# Reading a nanobody interface, substitution by substitution

The starting design is a nanobody (VHH) that lays its three binding loops against a helical face and a neighboring strand of a plasmid stabilization protein from Candidatus Daviesbacteria. Every structure and outcome here is computed, and none is measured.

Target: MYQISFSRNALKSLKKFPVADQIRIKKVFQKIKENPFSLDVKKLGSPHKTSHRIRTGSYRIFLDIDATSKVILVADIIRRTTPTYH

Starting design: QVQLAETGGGLVQPGGARTLSCAASESISNILFVGWYRQAPGKPRELVAEITFDGGTLYGDSLKGRFTISRDNAANTVNLQMNNLAPEDTALYYCNAWFVRDGLAYDYWGQGTQVTVSS

Predicted complex (target, then binder):
Amino acid sequence: MYQISFSRNALKSLKKFPVADQIRIKKVFQKIKENPFSLDVKKLGSPHKTSHRIRTGSYRIFLDIDATSKVILVADIIRRTTPTYH
Amino acid sequence: QVQLAETGGGLVQPGGARTLSCAASESISNILFVGWYRQAPGKPRELVAEITFDGGTLYGDSLKGRFTISRDNAANTVNLQMNNLAPEDTALYYCNAWFVRDGLAYDYWGQGTQVTVSS
């Protein structure tokens, strides 16, 4: 079982989201603690700053997963607006 | 290490009321989330009510209006007032709390308290 760690920015962002969204995101954290790959986790390559990303509703959760220490760092949580076309 | 202890369960008649209490062994002033969940036999665990760090509340969809969650920082408890109980409310009720300390999240569960609604 993994332990969740928050960056300061991720924790601050989480605390500002609407209550229902905070609790939906909490459920994501509960699932990835048991198995970080139980959800639709996208592995990120260069030039991304973090190793993985999860989508939940309009939110994107950026993760660094350390299998050796069994820690998942939540590096950022970003609320995305509807994608714009070009 | 935080411990959560649920009390207030038991047998109750339909239409009755109950207050469940969750006592924490450490101050709940540093919580990120605290709330009540329930699980009936053969069913998944479901959210009953949650309080976020700033006092925001969310109730499970089918429970809104009959149940009220509150927290008492002085007593270090989180309470669930349940009114107009029905047989479908029969379940094991669990307290859950998330604390954040030095960036690390600690997710604690109580052992649960049984509420049984029967005529």

Numbering runs sequentially along each chain, not by an antibody scheme. The nanobody's CDR3 pairs backbone to backbone with target Ile4 and Phe6, while CDR1 and CDR2 rest mainly on the helices. Target Lys26 forms a salt bridge with binder Glu50 and hydrogen bonds with binder Tyr37 and Asn96. Each mutant is built on and compared with the current lead, initially this design.

## F33W

What follows from enlarging CDR1's Phe33 to tryptophan?

Result: The mutant ranks better and becomes the current lead. Phenylalanine touches target Gln22 and Lys26. Tryptophan also reaches target Leu14, Ile23 and Phe29 and hydrogen-bonds to Gln22, so its larger ring probably fills this largely hydrophobic site more completely.

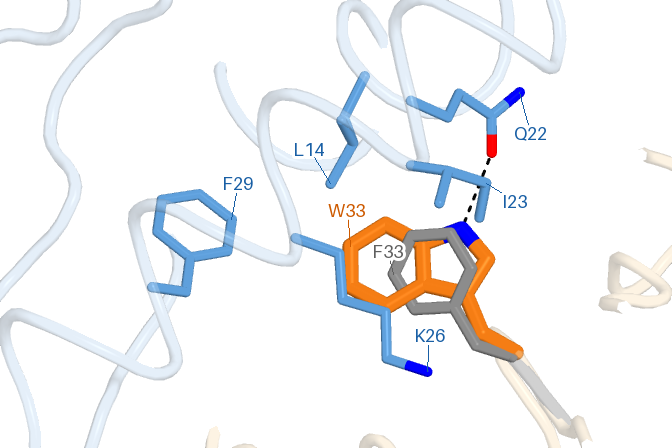
F33W beside target Leu14, Gln22, Ile23, Lys26 and Phe29, with the old side chain gray, the new one orange and target residues blue. Throughout, dashed lines are the polar contacts of just the one model drawn; the text follows the consensus of the predictions, so the two can differ.

## W98N

How does asparagine fare in place of CDR3's Trp98?

Result: The mutant ranks far worse and is dropped. Tryptophan lies against target Lys26, Phe29, Gln30 and Lys33, and without it no reliable complex is modelled. A small amide presumably cannot replace that broad surface.

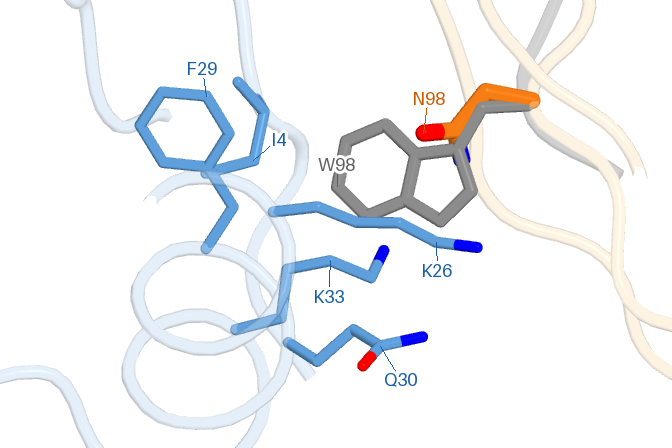
W98N laid onto the earlier pose, with target Ile4, Lys26, Phe29, Gln30 and Lys33.

## Y106H

What if CDR3's Tyr106 becomes histidine?

Result: The substitution is predicted to be neutral and is not kept. Tyrosine only grazes target Gln3 and histidine makes no lasting contact, so little seems to be at stake.

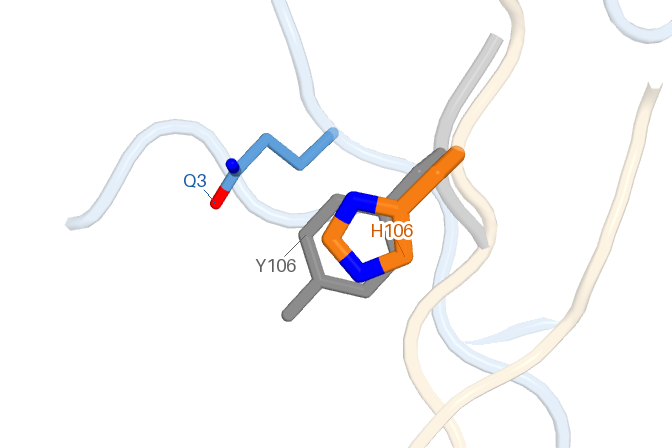
Y106H near target Gln3.

## L58P, G103I and D107E

How does proline in CDR2 combine with isoleucine and glutamate in CDR3?

Result: The mutant ranks lower and is discarded. Pro58 keeps Leu58's contact with target Ile23 but trades Ala20 for Val19. Ile103 retains the backbone bond to target Phe6. Where Asp107 only rests on target Lys33, Glu107 forms a salt bridge and also bonds to target Gln30. However, binder Leu32 and Trp33 lose target Leu11 and Ile23, respectively. That lost packing may outweigh the polar gains.

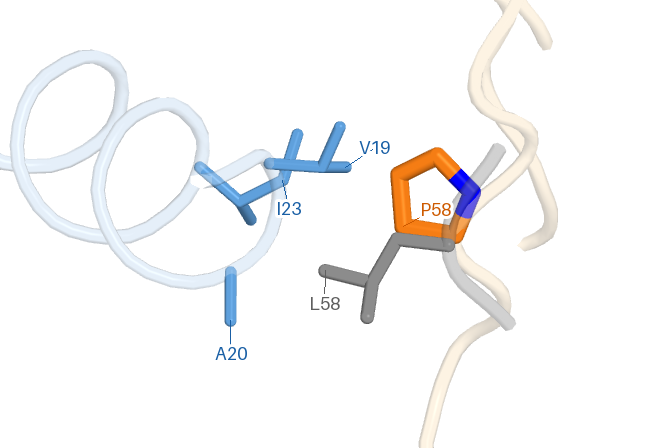
L58P beside target Val19, Ala20 and Ile23.

## F53D

What does aspartate do in place of CDR2's Phe53?

Result: The ranking holds steady, and the current lead stays. The ring leans on target Lys15, which aspartate hardly reaches despite its complementary charge. Binder Leu104 gains contact with target Gln3. The ring appears dispensable.

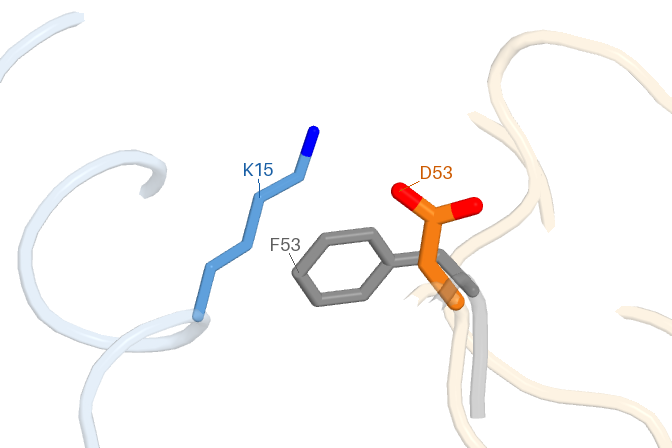
F53D beside target Lys15.

## L32I, T57S and Y106K

What comes of changing a residue in each loop?

Result: This combination is expected to reduce affinity and is dropped. Leu32 contacts target Leu11 and Lys15, whereas Ile32 merely brushes Lys15. Ser57 and Lys106, like their predecessors, skim target Val19 and Gln3, and binder Leu104 shifts from target Ser5 to Gln3. Poorer packing at 32 is a possible cause, but it is not tested alone.

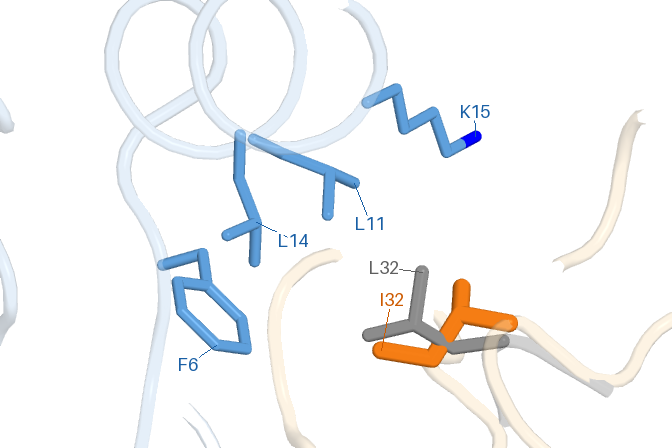
L32I with target Phe6, Leu11, Leu14 and Lys15.

## L32W and D107E

How do larger side chains fare at CDR1's 32 and CDR3's 107?

Result: The mutant is predicted to bind more weakly and is set aside. Trp32 adds target Leu14 to leucine's contacts, and Glu107 again bonds to target Gln30 and Lys33. These gains do not explain the decline. D107E appears in both this mutant and an earlier lower-ranked one, but never by itself.

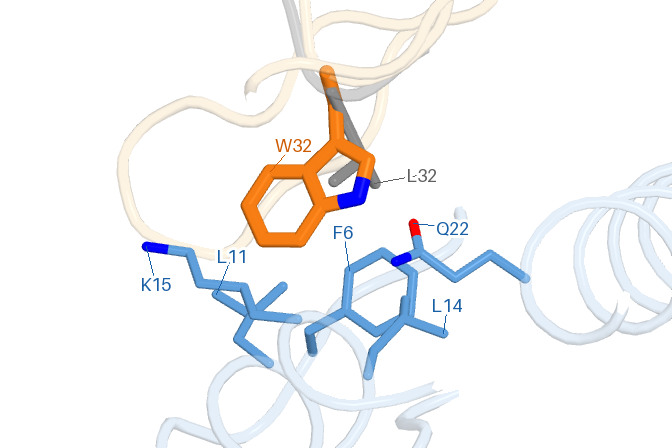
L32W with target Phe6, Leu11, Leu14, Lys15 and Gln22.

## E50W, A105Y and D107S

What happens when CDR2 takes tryptophan and CDR3 takes tyrosine and serine?

Result: The mutant ranks far lower and is discarded. No dependable pose emerges. The substitutions remove Glu50's salt bridge to target Lys26, alter Asp107 beside target Lys33, and put a large ring where Ala105 meets target Ile4 and Phe6. Lost charge pairing, crowding or both could be responsible.

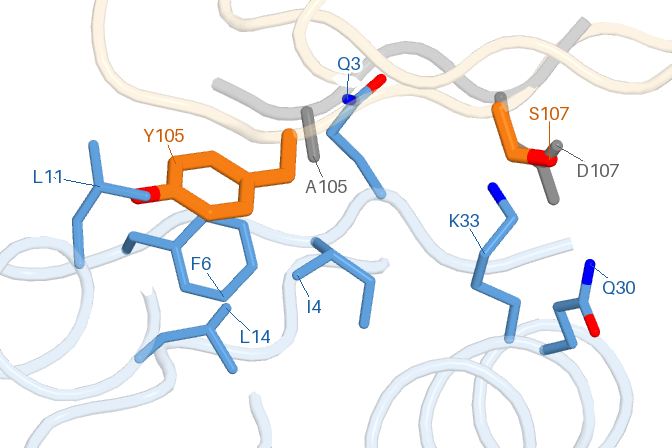
A105Y and D107S laid onto the earlier pose, with target Gln3, Ile4, Phe6, Leu11, Leu14, Gln30 and Lys33.

## G103R

What is the effect of arginine at CDR3's Gly103?

Result: Predicted affinity is about the same, so the current lead stands. The backbone bond to target Phe6 persists and arginine settles against target Phe6, Ser7 and Arg8, while binder Leu32 loses target Leu11. There seems to be room here, though a positive charge beside Arg8 may offset the added packing.

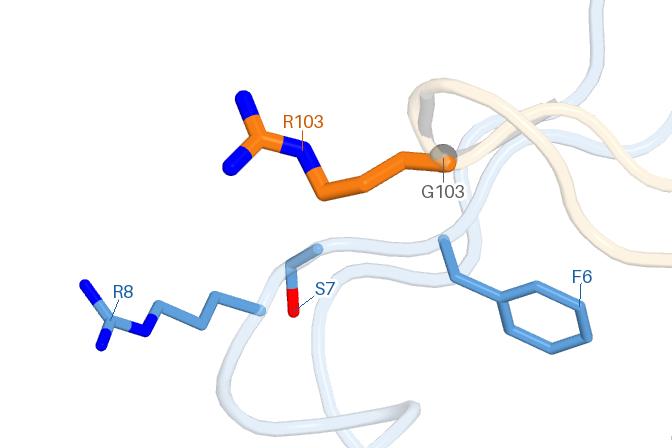
G103R beside target Phe6, Ser7 and Arg8.

## I31A and A105L

How does a smaller residue in CDR1 pair with a larger one in CDR3?

Result: The pair is expected to enhance affinity, and this mutant becomes the current lead. Neither residue at 31 steadily touches the target. Leu105 keeps alanine's backbone bonds to target Gln3 and Ile4 and extends its packing from Ile4 and Phe6 to Phe29. Binder Leu104 gains target Gln3, while Leu32 loses target Leu11. Better filling between strand and helix is the likely benefit, although I31A may contribute.

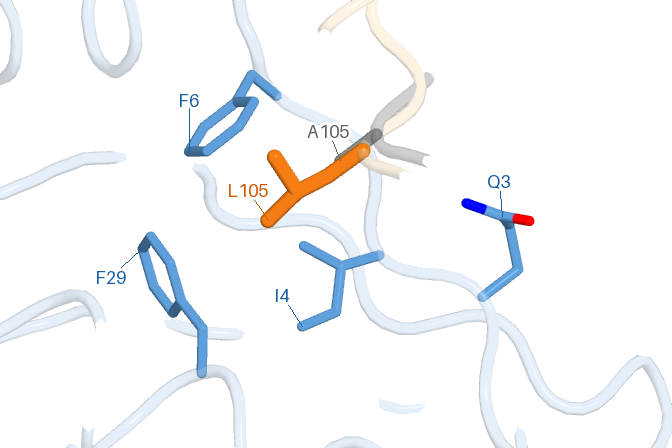
A105L with target Gln3, Ile4, Phe6 and Phe29.

## T52Y

What does tyrosine do in place of CDR2's Thr52?

Result: The substitution is predicted to be deleterious and is not kept. Threonine touches target Val19, and tyrosine adds Gln22 and Ile23. But binder Trp33 loses its packing on both, and Glu50 loses Ile23, suggesting that the ring displaces useful neighbors.

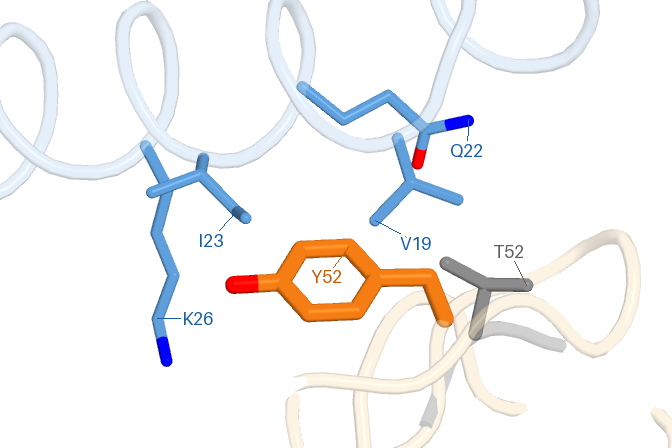
T52Y with target Val19, Gln22, Ile23 and Lys26.

## Y106L

How does leucine serve at CDR3's 106?

Result: The mutant ranks level with the current lead, which stays. Tyrosine's faint contact with target Gln3 disappears, as does binder Leu105's backbone bond to it. Neither appears essential.

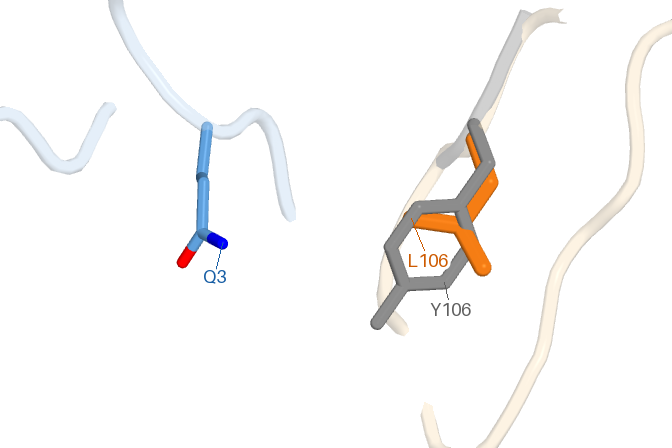
Y106L near target Gln3.

## G103H and L104F

What do adjacent rings do in CDR3?

Result: They are predicted to be neutral and are not adopted. His103 keeps the bond to target Phe6 and adds a backbone hydrogen bond to Ser5. Phe104 covers target Gln3 and Ser5 as leucine does, and binder Tyr106 replaces Leu105 in bonding to Gln3. The strand pairing survives, which may explain the tolerance.

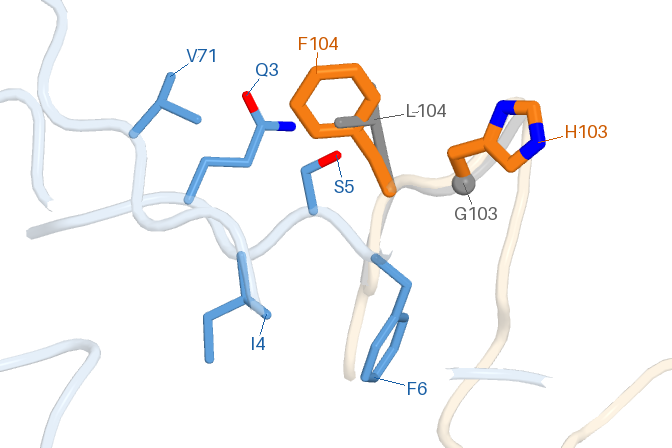
G103H and L104F with target Gln3, Ile4, Ser5, Phe6 and Val71.

## L58E and L104Y

What if CDR2's Leu58 becomes glutamate and CDR3's Leu104 tyrosine?

Result: Little change in affinity is expected, and the current lead remains. Glu58 still meets target Ala20 and Ile23, and Tyr104 target Gln3 and Ser5. Binder Trp33 loses Ile23 and Leu105 its bond to Gln3. Neither substituted position seems to require leucine.

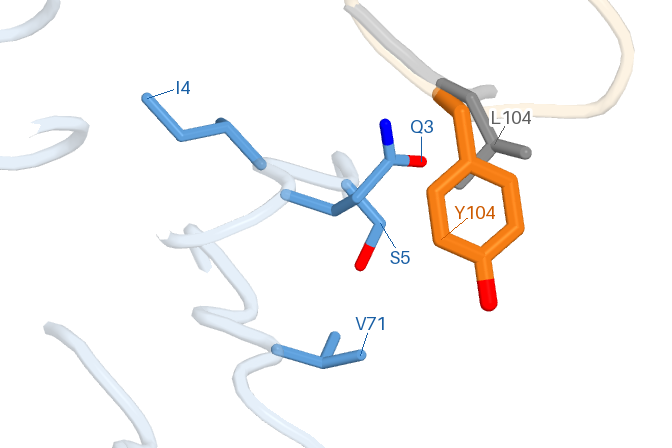
L104Y with target Gln3, Ile4, Ser5 and Val71.

## W33L and W98E

How do leucine and glutamate fare in place of these CDR1 and CDR3 tryptophans?

Result: The mutant ranks far worse and is dropped. The rings cover the target's helical face from Leu14 to Lys33, and without them the predicted pose is unreliable. Replacing Trp98 alone also causes a large drop, so the share due to W33L is unknown.

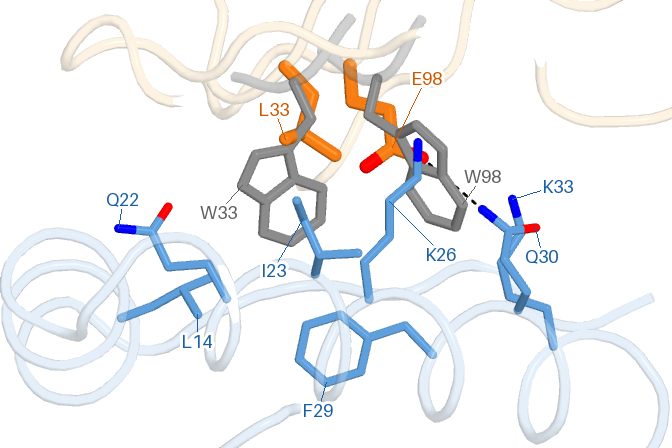
W33L and W98E laid onto the earlier pose, with target Leu14, Gln22, Ile23, Lys26, Phe29, Gln30 and Lys33.

## T52S, L58G and L104I

What follows from trimming CDR2 and placing isoleucine in CDR3?

Result: The ranking is essentially unchanged, so the current lead stays. Ser52 and Gly58 give up their predecessors' packing on target Val19, Ala20 and Ile23, and Ile104 keeps target Gln3 but loses Ser5. Binder Trp33, Asn96 and Leu105 also shed contacts. Framework residues may compensate, as Leu47 now meets target Ile23 and Tyr37 bonds to target Gln30.

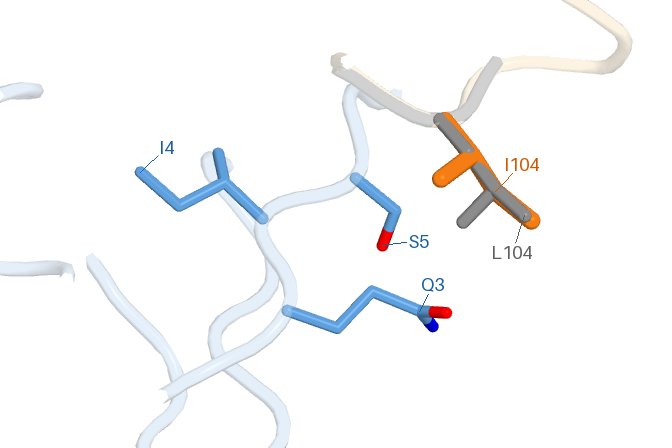
L104I with target Gln3, Ile4 and Ser5.

## T52I, T57E and G103L

How do isoleucine and glutamate in CDR2 combine with leucine in CDR3?

Result: The mutant is predicted to bind more tightly and becomes the current lead. Ile52 rests on target Val19 and Glu57 grazes it, much as the threonines do. Leu103 keeps the backbone bond to target Phe6 and adds packing on Arg8. A more hydrophobic partner for Val19 and an uncharged one for Arg8 may both help, but no substitution is isolated.

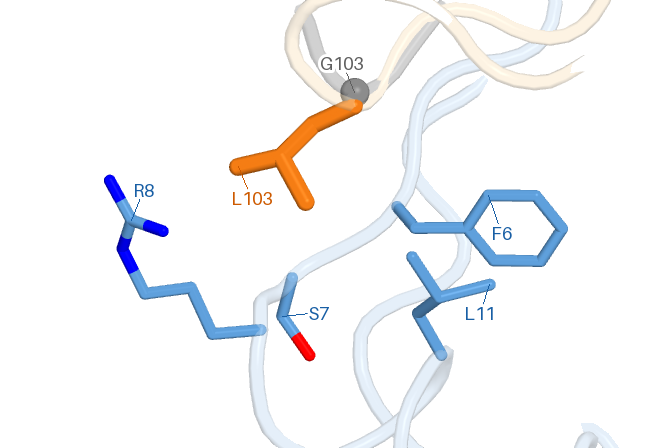
G103L with target Phe6, Ser7, Arg8 and Leu11.

## L32E and F53M

What do glutamate in CDR1 and methionine in CDR2 bring?

Result: The pair is predicted to be neutral and is not kept. Leu32 and Phe53 both lean on target Lys15. Glu32 makes a salt bridge instead, Met53 scarcely reaches the lysine, and binder Trp33 loses its packing on target Gln22. The gain and losses may cancel.

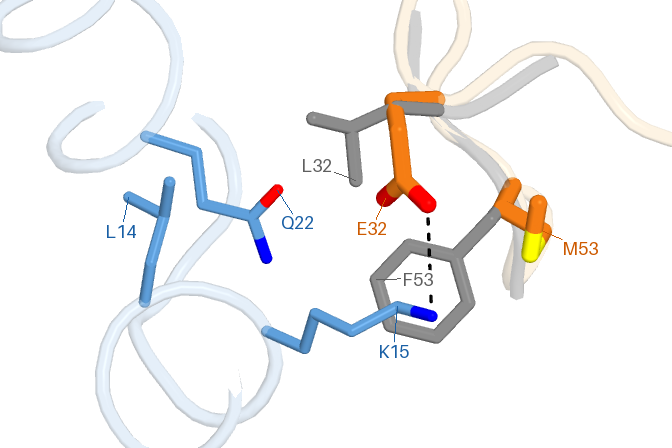
L32E and F53M with target Leu14, Lys15 and Gln22.

## N96S

What if CDR3's Asn96 shortens to serine?

Result: The mutant ranks about equally, and the current lead stands. The hydrogen bond to target Lys26 goes, binder Trp98 loses target Phe29, and Ile52 gains target Gln22. The lysine's other partners probably suffice.

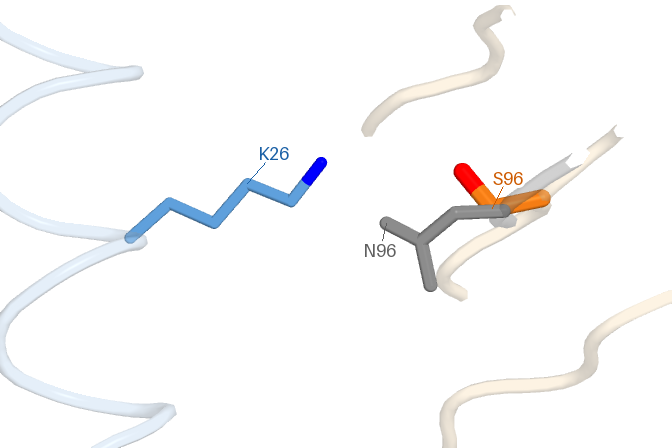
N96S beside target Lys26.

## The final design

The best design carries I31A, F33W, T52I, T57E, G103L and A105L. It ranks far higher than the start, and its interface is predicted with confidence.

Final design: QVQLAETGGGLVQPGGARTLSCAASESISNALWVGWYRQAPGKPRELVAEIIFDGGELYGDSLKGRFTISRDNAANTVNLQMNNLAPEDTALYYCNAWFVRDLLLYDYWGQGTQVTVSS

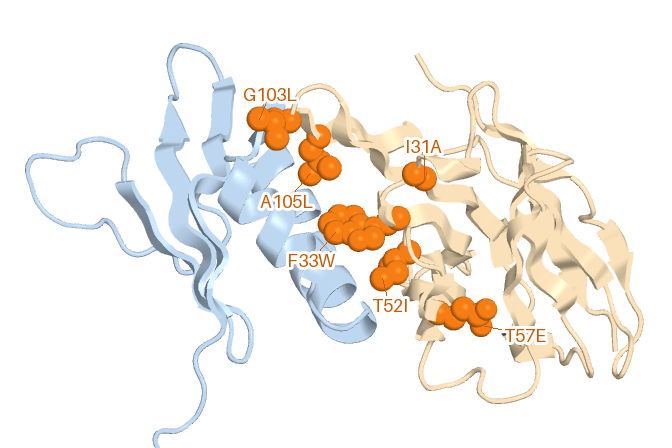
The final complex, with the target pale blue, the binder pale orange and side chains that differ from the start as orange spheres.

## What this target wants

The predictions favor large aromatic side chains on the helical face, with binder Trp33 and Trp98 both meeting target Lys26 and Phe29. Binder Glu50 supplies an opposite charge for Lys26, though its importance is never tested alone. They also favor CDR3 backbone pairing with target Ile4 and Phe6. Aliphatic residues at binder 105, 103 and 52 appear in the higher-ranked combinations, facing target Phe29, Arg8 and Val19, respectively.

Binder positions 53, 96, 104 and 106 tolerate change. The predictions argue against replacing Trp98 with a smaller polar residue, placing tyrosine at 52, or changing Glu50, Ala105 and Asp107 together to tryptophan, tyrosine and serine. They more tentatively disfavor glutamate at 107. Added contacts appear most useful when they leave neighboring ones intact.